Target, a DUF4280 domain-containing protein from Negativicutes: MSSVANGQGEKYVVDGATIQCSAGTSVGKLHLPYSHKATINGKKVLTIQDNQSLACIGCMGQCKNRDQLPPCVPSTNMQWQQGKATVCLGSTPALLSTAIIVCSHGGVIKVVADGQ

Starting design, a 75-residue minibinder: QHFFEEEFEITLDKDGGFSINIKHNLTADEMDAILSAFRKTRKDSTVIAGKNRFTITPIKSKGPDRFRVRRRRLQ

Predicted starting complex, target first:
Amino acid sequence: MSSVANGQGEKYVVDGATIQCSAGTSVGKLHLPYSHKATINGKKVLTIQDNQSLACIGCMGQCKNRDQLPPCVPSTNMQWQQGKATVCLGSTPALLSTAIIVCSHGGVIKVVADGQ
Amino acid sequence: QHFFEEEFEITLDKDGGFSINIKHNLTADEMDAILSAFRKTRKDSTVIAGKNRFTITPIKSKGPDRFRVRRRRLQ
Repeated sequence: MSSVANGQGEKYVVDGATIQCSAGTSVGKLHLPYSHKATINGKKVLTIQDNQSLACIGCMGQCKNRDQLPPCVPSTNMQWQQGKATVCLGSTPALLSTAIIVCSHGGVIKVVADGQ
Repeated sequence: QHFFEEEFEITLDKDGGFSINIKHNLTADEMDAILSAFRKTRKDSTVIAGKNRFTITPIKSKGPDRFRVRRRRLQ
């Protein structure tokens, strides 16, 4: 299991990483349906722009922030936020395992396994 | 002749893309140091990052740049 420690253990995030929303009832997966021309051990490397609902940011069970616990459909229209710059794929920084993104339903989504 | 713990290759394309296959799971800081060195030099070089020393040797290639990397743990 890959885990993150206080910035010193930050890892790049790849296709198949595990995510969790603070309002979600289960973990979800990150997906990358296209390539930024970067791979680690054959897995595609994500960037901070890879925020497309369901296509990139997978369902995390049901949403505790909405009436009747509907299925999670992430509403993620901002970039991932992270504390430091990384190498760029094209013009876009690669995604760190410490990054977060906020769903418009109020949940904070974080990476809980980098996928590597 | 040099002792090392792991040997792997990296392919670096003109647009900054890369492909790396490595058994040891590297931190982002280690990856950034290696990729920065690869992108700046096309020659034999050595990178110290985290607890590792990486020795980089270019491989003959007609396509994308290819490099052989040998990792040795410091201490």

The site centers on a short target strand, Ala38 to Ile40, and nearby loops carrying Lys11, Tyr12, Val45 and Val87. The binder pairs its second strand with that strand and rests its first helix against the loops. All structures and outcomes here are computed predictions about the interface, not measurements.

Problem: Do F18Y and A28G improve the fit? Binder Phe18 pairs with the target strand and packs on Ala38, Val45 and Leu89. Binder Ala28, in the helix, sits against target Glu10 and Tyr12.

Solution: No, predicted binding worsens sharply, and no reliable pose emerges. Tyrosine may push a hydroxyl into a greasy patch, and glycine may loosen the helix, but their effects can't be separated.

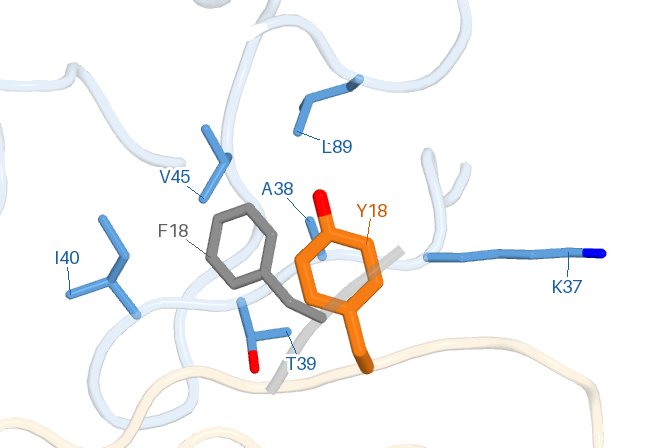
F18Y near target Ala38, Val45 and Leu89, with the old side chain gray, the new one orange and target residues blue. These views use one predicted model apiece and draw its polar contacts as dashes; the text counts only contacts that most of the models share.

Problem: Does N25Q damage the interface? Binder Asn25, in a loop, rests on target Lys11.

Solution: No, binding is predicted to benefit, and this becomes the current lead. Gln25 hydrogen bonds to target Lys11 and the backbone of Gln116, and packs against Gln116. The extra methylene probably brings its amide within reach of both.

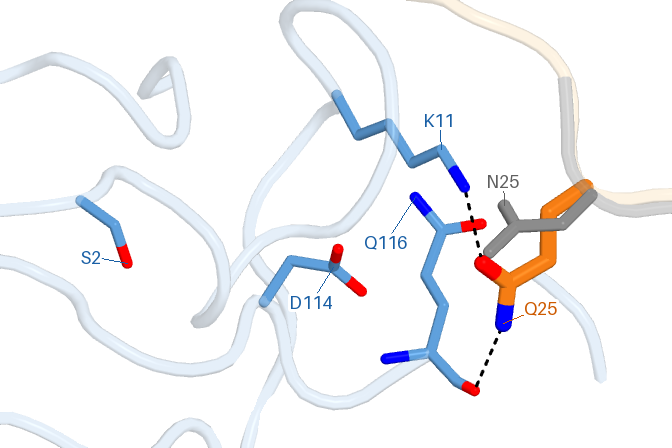
N25Q near target Lys11 and Gln116.

Problem: Do L26E and A28W strengthen binding? Binder loop residue Leu26 grazes target Lys11, while Ala28 nestles against Lys11 and Tyr12.

Solution: No, predicted binding is far weaker, with no dependable pose. Tryptophan may be too bulky where the backbones meet, though the glutamate could contribute.

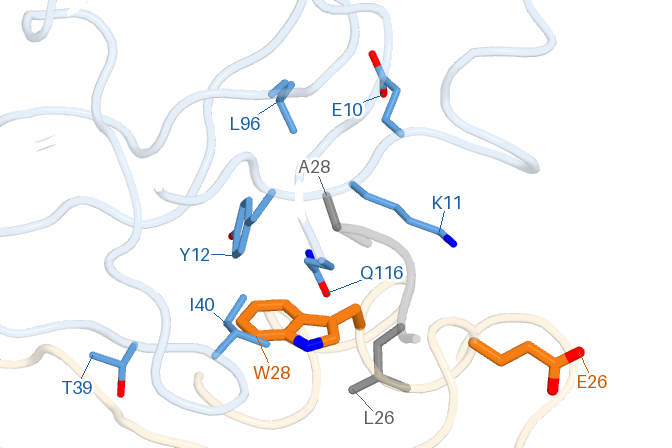
L26E and A28W laid onto the earlier pose, near target Glu10, Lys11 and Tyr12.

Problem: Which way does D13K shift affinity? Binder Asp13, in the first strand, only brushes target Lys37.

Solution: Steeply downward, in the prediction. Lys13 gains a hydrogen bond to the target Lys37 backbone, but binder Met31 loses contact with target Ile40. Placing one positive charge near another may outweigh the new bond.

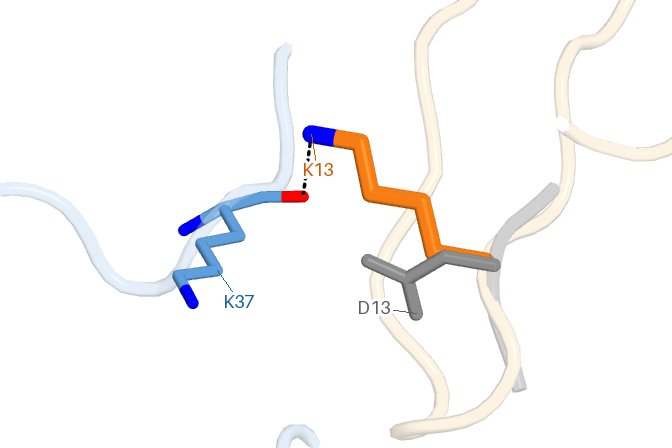
D13K near target Lys37.

Problem: Would Q25G loosen the binder's grip? Binder Gln25 hydrogen bonds to target Lys11 and Gln116.

Solution: Yes, the modelled grip loosens. Gly25 hardly reaches either residue, so the loss of side-chain bonding and packing is the likely cause.

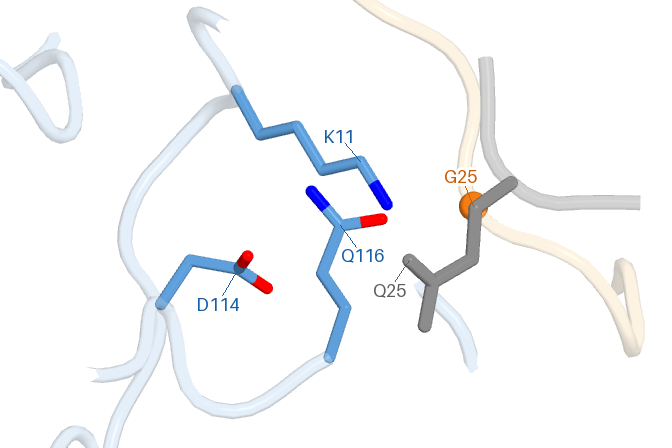
Q25G near target Lys11 and Gln116.

Problem: Does F18E hurt binding? In the current lead, binder Phe18 packs among target Tyr12, Ala38, Val45 and Leu89.

Solution: Yes, it is predicted to hurt badly, and the pose becomes uncertain. Glutamate removes the ring and would put a charge among mostly nonpolar neighbors, a poor substitute for water.

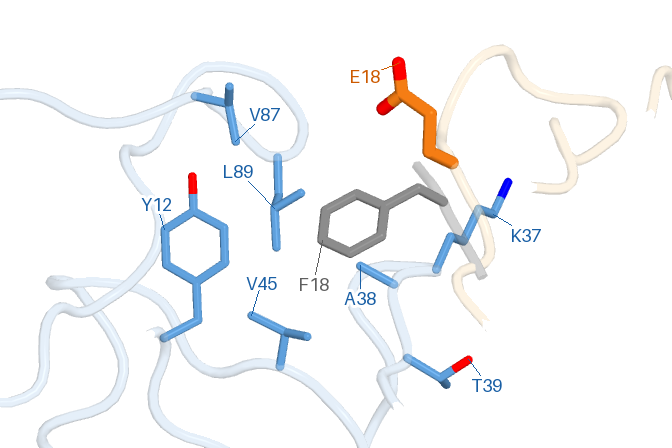
F18E laid onto the earlier pose, near target Tyr12, Ala38, Val45 and Leu89.

Problem: Do F18Q and L35M improve complementarity? Binder Phe18 covers the patch around target Val45, and Leu35 reaches from the helix to target Val87.

Solution: No, computed binding is much worse, without a trustworthy pose. Glutamine is neutral but probably still too polar for this patch. Methionine's share is unknown.

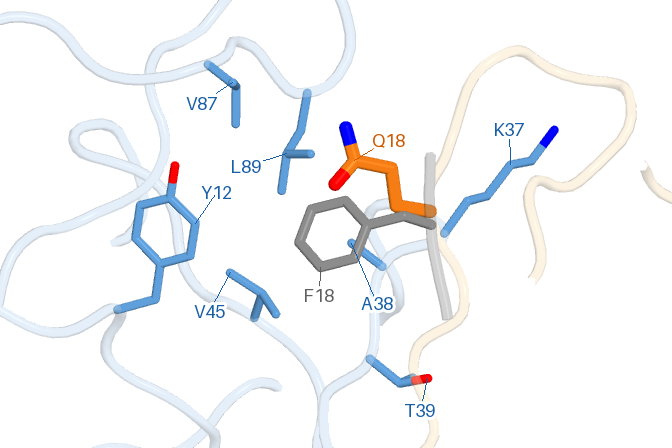
F18Q laid onto the earlier pose, near target Tyr12, Val45 and Leu89.

Problem: Does D32G damage the interface? Binder Asp32, in the helix, hydrogen bonds to target Tyr12 and packs on Val87.

Solution: Yes, predicted binding suffers. Gly32 scarcely meets either, and binder Gln25 also loses its bond to target Lys11. Glycine likely costs both a polar anchor and some helix stability.

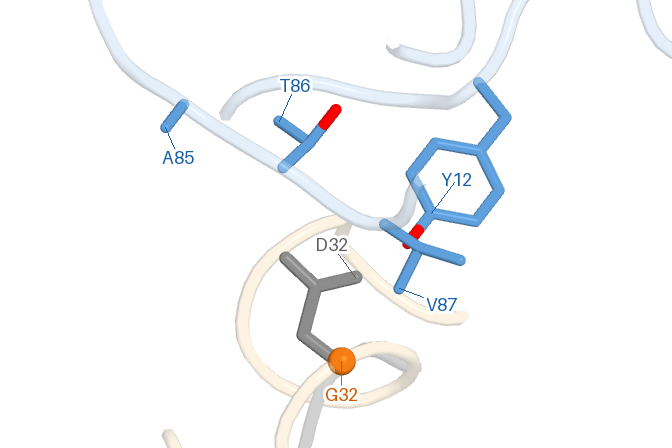
D32G near target Tyr12 and Val87.

Problem: Does I22K strengthen binding? Binder Ile22, just past the second strand, makes a backbone hydrogen bond to target Asn41.

Solution: No, modelled binding weakens. That bond disappears, as do both from binder Gln25 and the contact of Phe18 with target Val45. Binder Thr27 gains contact with target Gly9, but binder Asp29 nears the like-charged target Glu10. Such scattered changes suggest the binder sits differently.

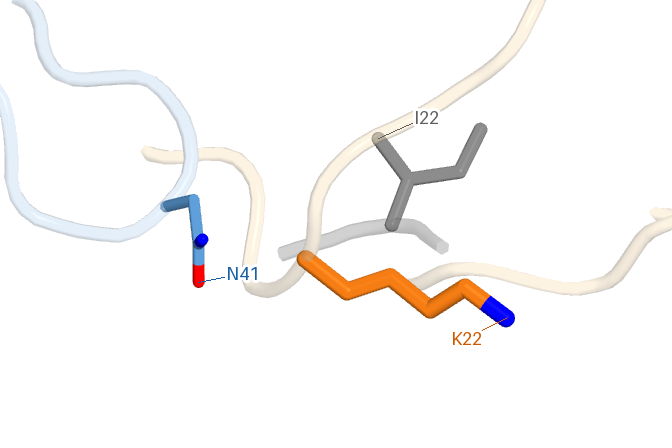
I22K near target Asn41.

Problem: Where does A28V move affinity? Binder Ala28 bonds backbone to backbone with target Glu10 and packs on Lys11 and Tyr12.

Solution: Predicted affinity falls sharply, and no convincing pose remains. Valine adds just two methyl groups, which suggests a very snug spot. Its branched shape also suits helices less well.

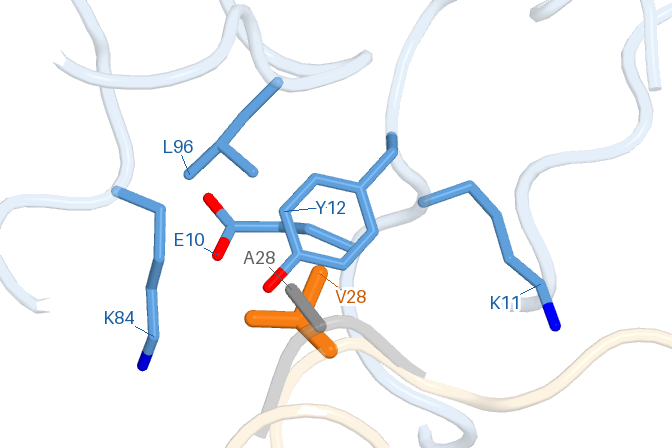
A28V near target Glu10, Lys11 and Tyr12.

Problem: Would N21S cost the binder any grip? Binder loop residue Asn21 lightly touches target Asn41 and Gly42.

Solution: Yes, the grip is expected to loosen. Ser21 only skims target Asn41, and so small a contact change doesn't explain the drop.

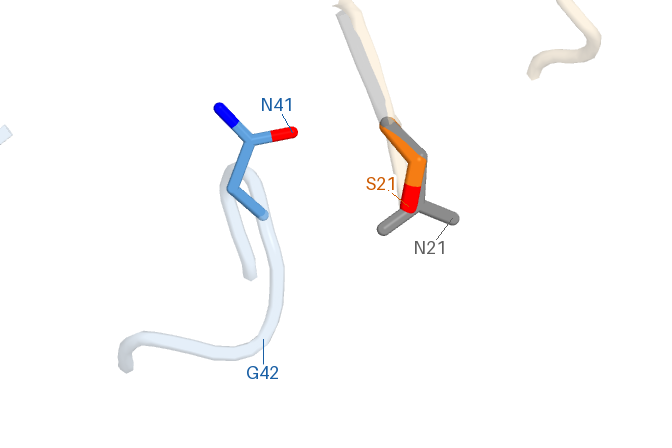
N21S near target Asn41 and Gly42.

Problem: Do F18I and L35F hurt binding? Binder Phe18 lies on the target's hydrophobic patch, and Leu35 on Val87.

Solution: Yes, severely by prediction, and the pose is unresolved. Both replacements are hydrophobic, so shape may be the issue: isoleucine could underfill its spot, or phenylalanine crowd its own.

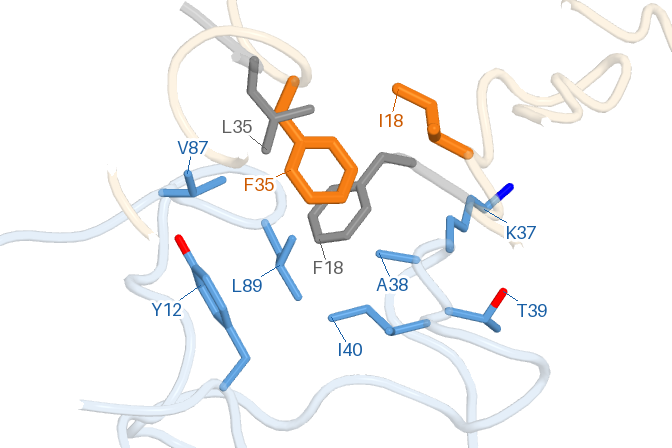
F18I and L35F near target Ala38, Val87 and Leu89.

Problem: Do D15T and F18L improve the fit? Binder loop residue Asp15 grazes target Gly90, while Phe18 supplies both strand pairing and packing.

Solution: No, predicted binding worsens greatly. Thr15 brushes target Lys37. Leu18 keeps the backbone bonds to target Lys37 and Thr39 but loses the packing. The binder also loses contacts from Gln25 to the target Gln116 backbone and from Met31 to target Ile40. Strand pairing seems insufficient without the ring, though D15T may share the blame.

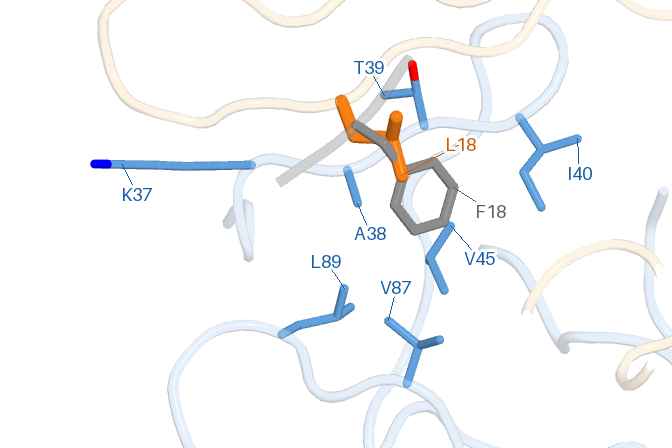
F18L near target Lys37, Thr39, Val45 and Leu89.

Problem: Do A28S and D29N damage the interface? Binder Ala28 packs on target Lys11 and Tyr12, and its neighbor Asp29 forms a salt bridge with target Lys84.

Solution: Yes, modelled binding suffers heavily. Ser28 keeps the backbone bond to target Glu10 but now packs only on that residue, while neutral Asn29 finds no lasting partner. Either loss could be responsible.

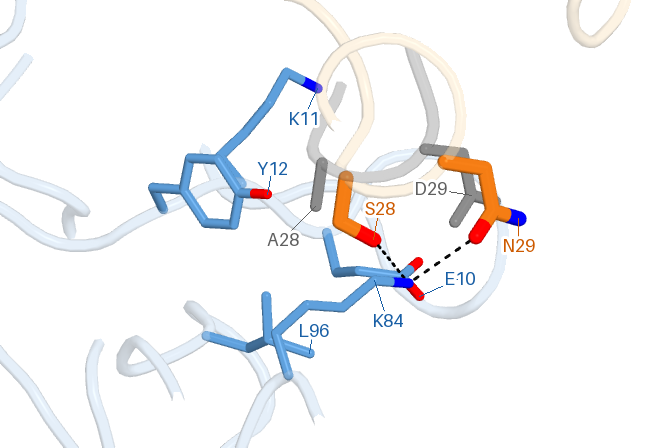
A28S and D29N near target Glu10, Tyr12 and Lys84.

Problem: Do G17D and Q25S strengthen binding? Binder Gly17, in the second strand, just reaches target Lys37, and Gln25 bridges target Lys11 and Gln116.

Solution: No, predicted binding is much weaker. Asp17 packs on target Lys37 without a salt bridge. Ser25 touches both earlier partners but bonds only to Lys11, and binder Asp32 shifts its packing from target Val87 to Tyr12. These contacts don't account for so large a drop.

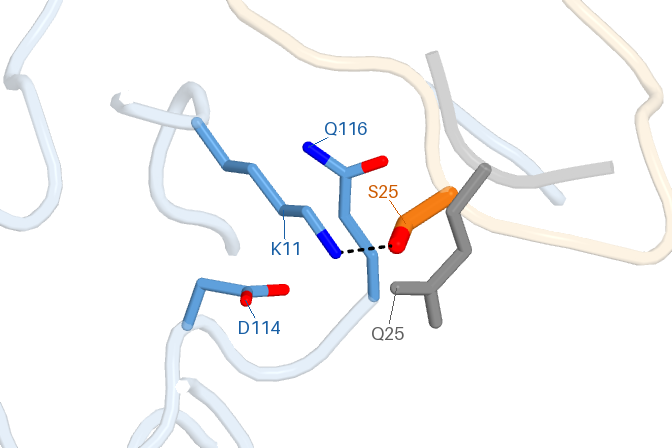
Q25S near target Lys11 and Gln116.

Problem: In which direction does F18V shift affinity? Binder Phe18 spans target Tyr12, Ala38, Val45 and Leu89.

Solution: Far downward, by computation, with no credible pose. Valine is hydrophobic and favors strands, but is probably too small to cover what the ring does.

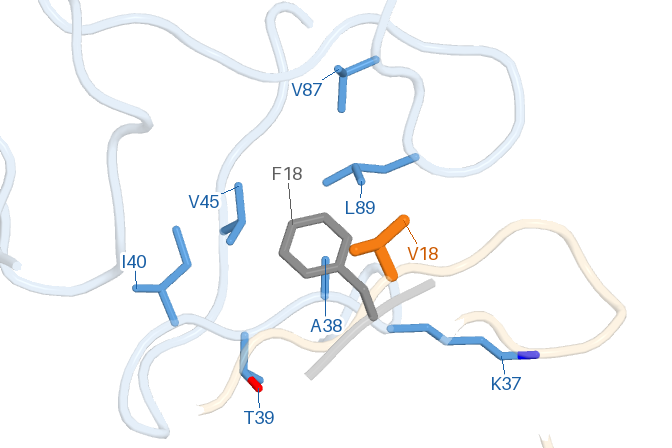
F18V near target Ala38, Val45 and Leu89.

Problem: Would D29Q and M31S loosen the grip? In the binder's helix, Asp29 pairs with target Lys84, and Met31 packs on target Tyr12 and Ile40.

Solution: Yes, the predicted grip loosens greatly, and the pose is in doubt. The pair removes a charge and a long nonpolar side chain, and either could matter.

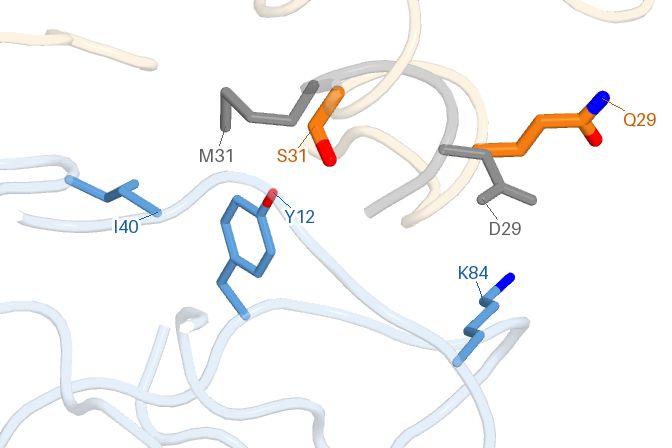
D29Q and M31S laid onto the earlier pose, near target Tyr12, Ile40 and Lys84.

Problem: Do D13T and Q25S hurt binding? Binder Asp13 is barely in contact with target Lys37, and Gln25 bonds to target Lys11 and Gln116.

Solution: No, they are predicted to help, and this becomes the current lead. Thr13 hydrogen bonds to the target Lys37 backbone, as lysine did, but without the positive charge. Ser25 bonds to target Lys11 and packs on it and Gln116.

Elsewhere, binder Asp15 gains a backbone bond to target Gly90, Thr27 meets target Gly9, and Asp32 trades packing on target Val87 for Tyr12. Binder Phe18 and Met31 lose contact with target Leu89 and Ile40, respectively. Since Q25S also appears in a much poorer variant, its partner mutation seems to matter, but neither mutation here is tested alone.

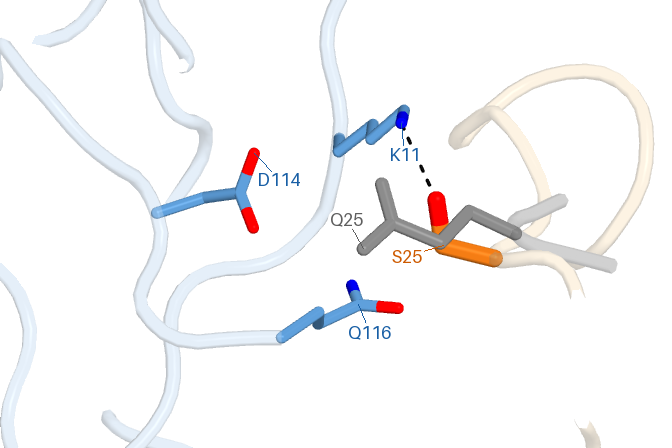
Q25S near target Lys11 and Gln116.

This last lead is the best overall. It differs from the start by D13T and N25S, has a confidently modelled interface, and is predicted to bind far better.

Final design: QHFFEEEFEITLTKDGGFSINIKHSLTADEMDAILSAFRKTRKDSTVIAGKNRFTITPIKSKGPDRFRVRRRRLQ

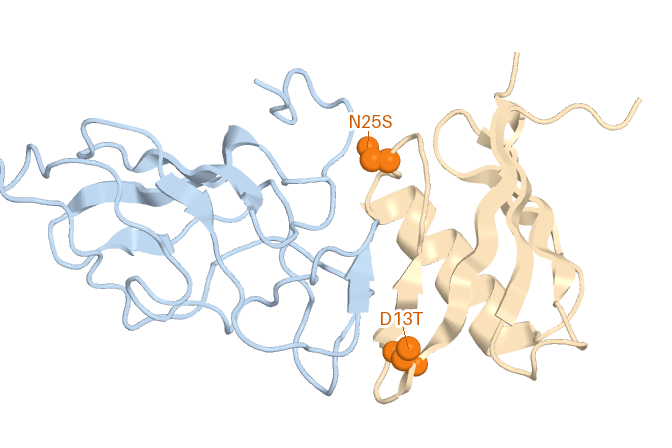
The final complex, with the target pale blue, the binder pale orange and side chains that differ from the start as orange spheres.

For this target, the predictions favor a binder whose residues 18 to 22 pair with the target backbone at Lys37, Thr39 and Asn41, with phenylalanine at 18 covering the patch around target Ala38 and Val45. On the binder's helix, they favor alanine at 28, close against target Glu10 and Tyr12, and aspartate at 32 bonding to Tyr12. Binder Asp29, Met31 and Leu35 are reasonable to keep, though none is changed alone.

At the edges, they favor a polar side chain at binder position 25 that bonds to target Lys11, and tentatively a neutral threonine at 13. They disfavor charged or small residues at 18, added bulk at 28, glycine at 25 or 32, serine at 21, and lysine at 13 or 22.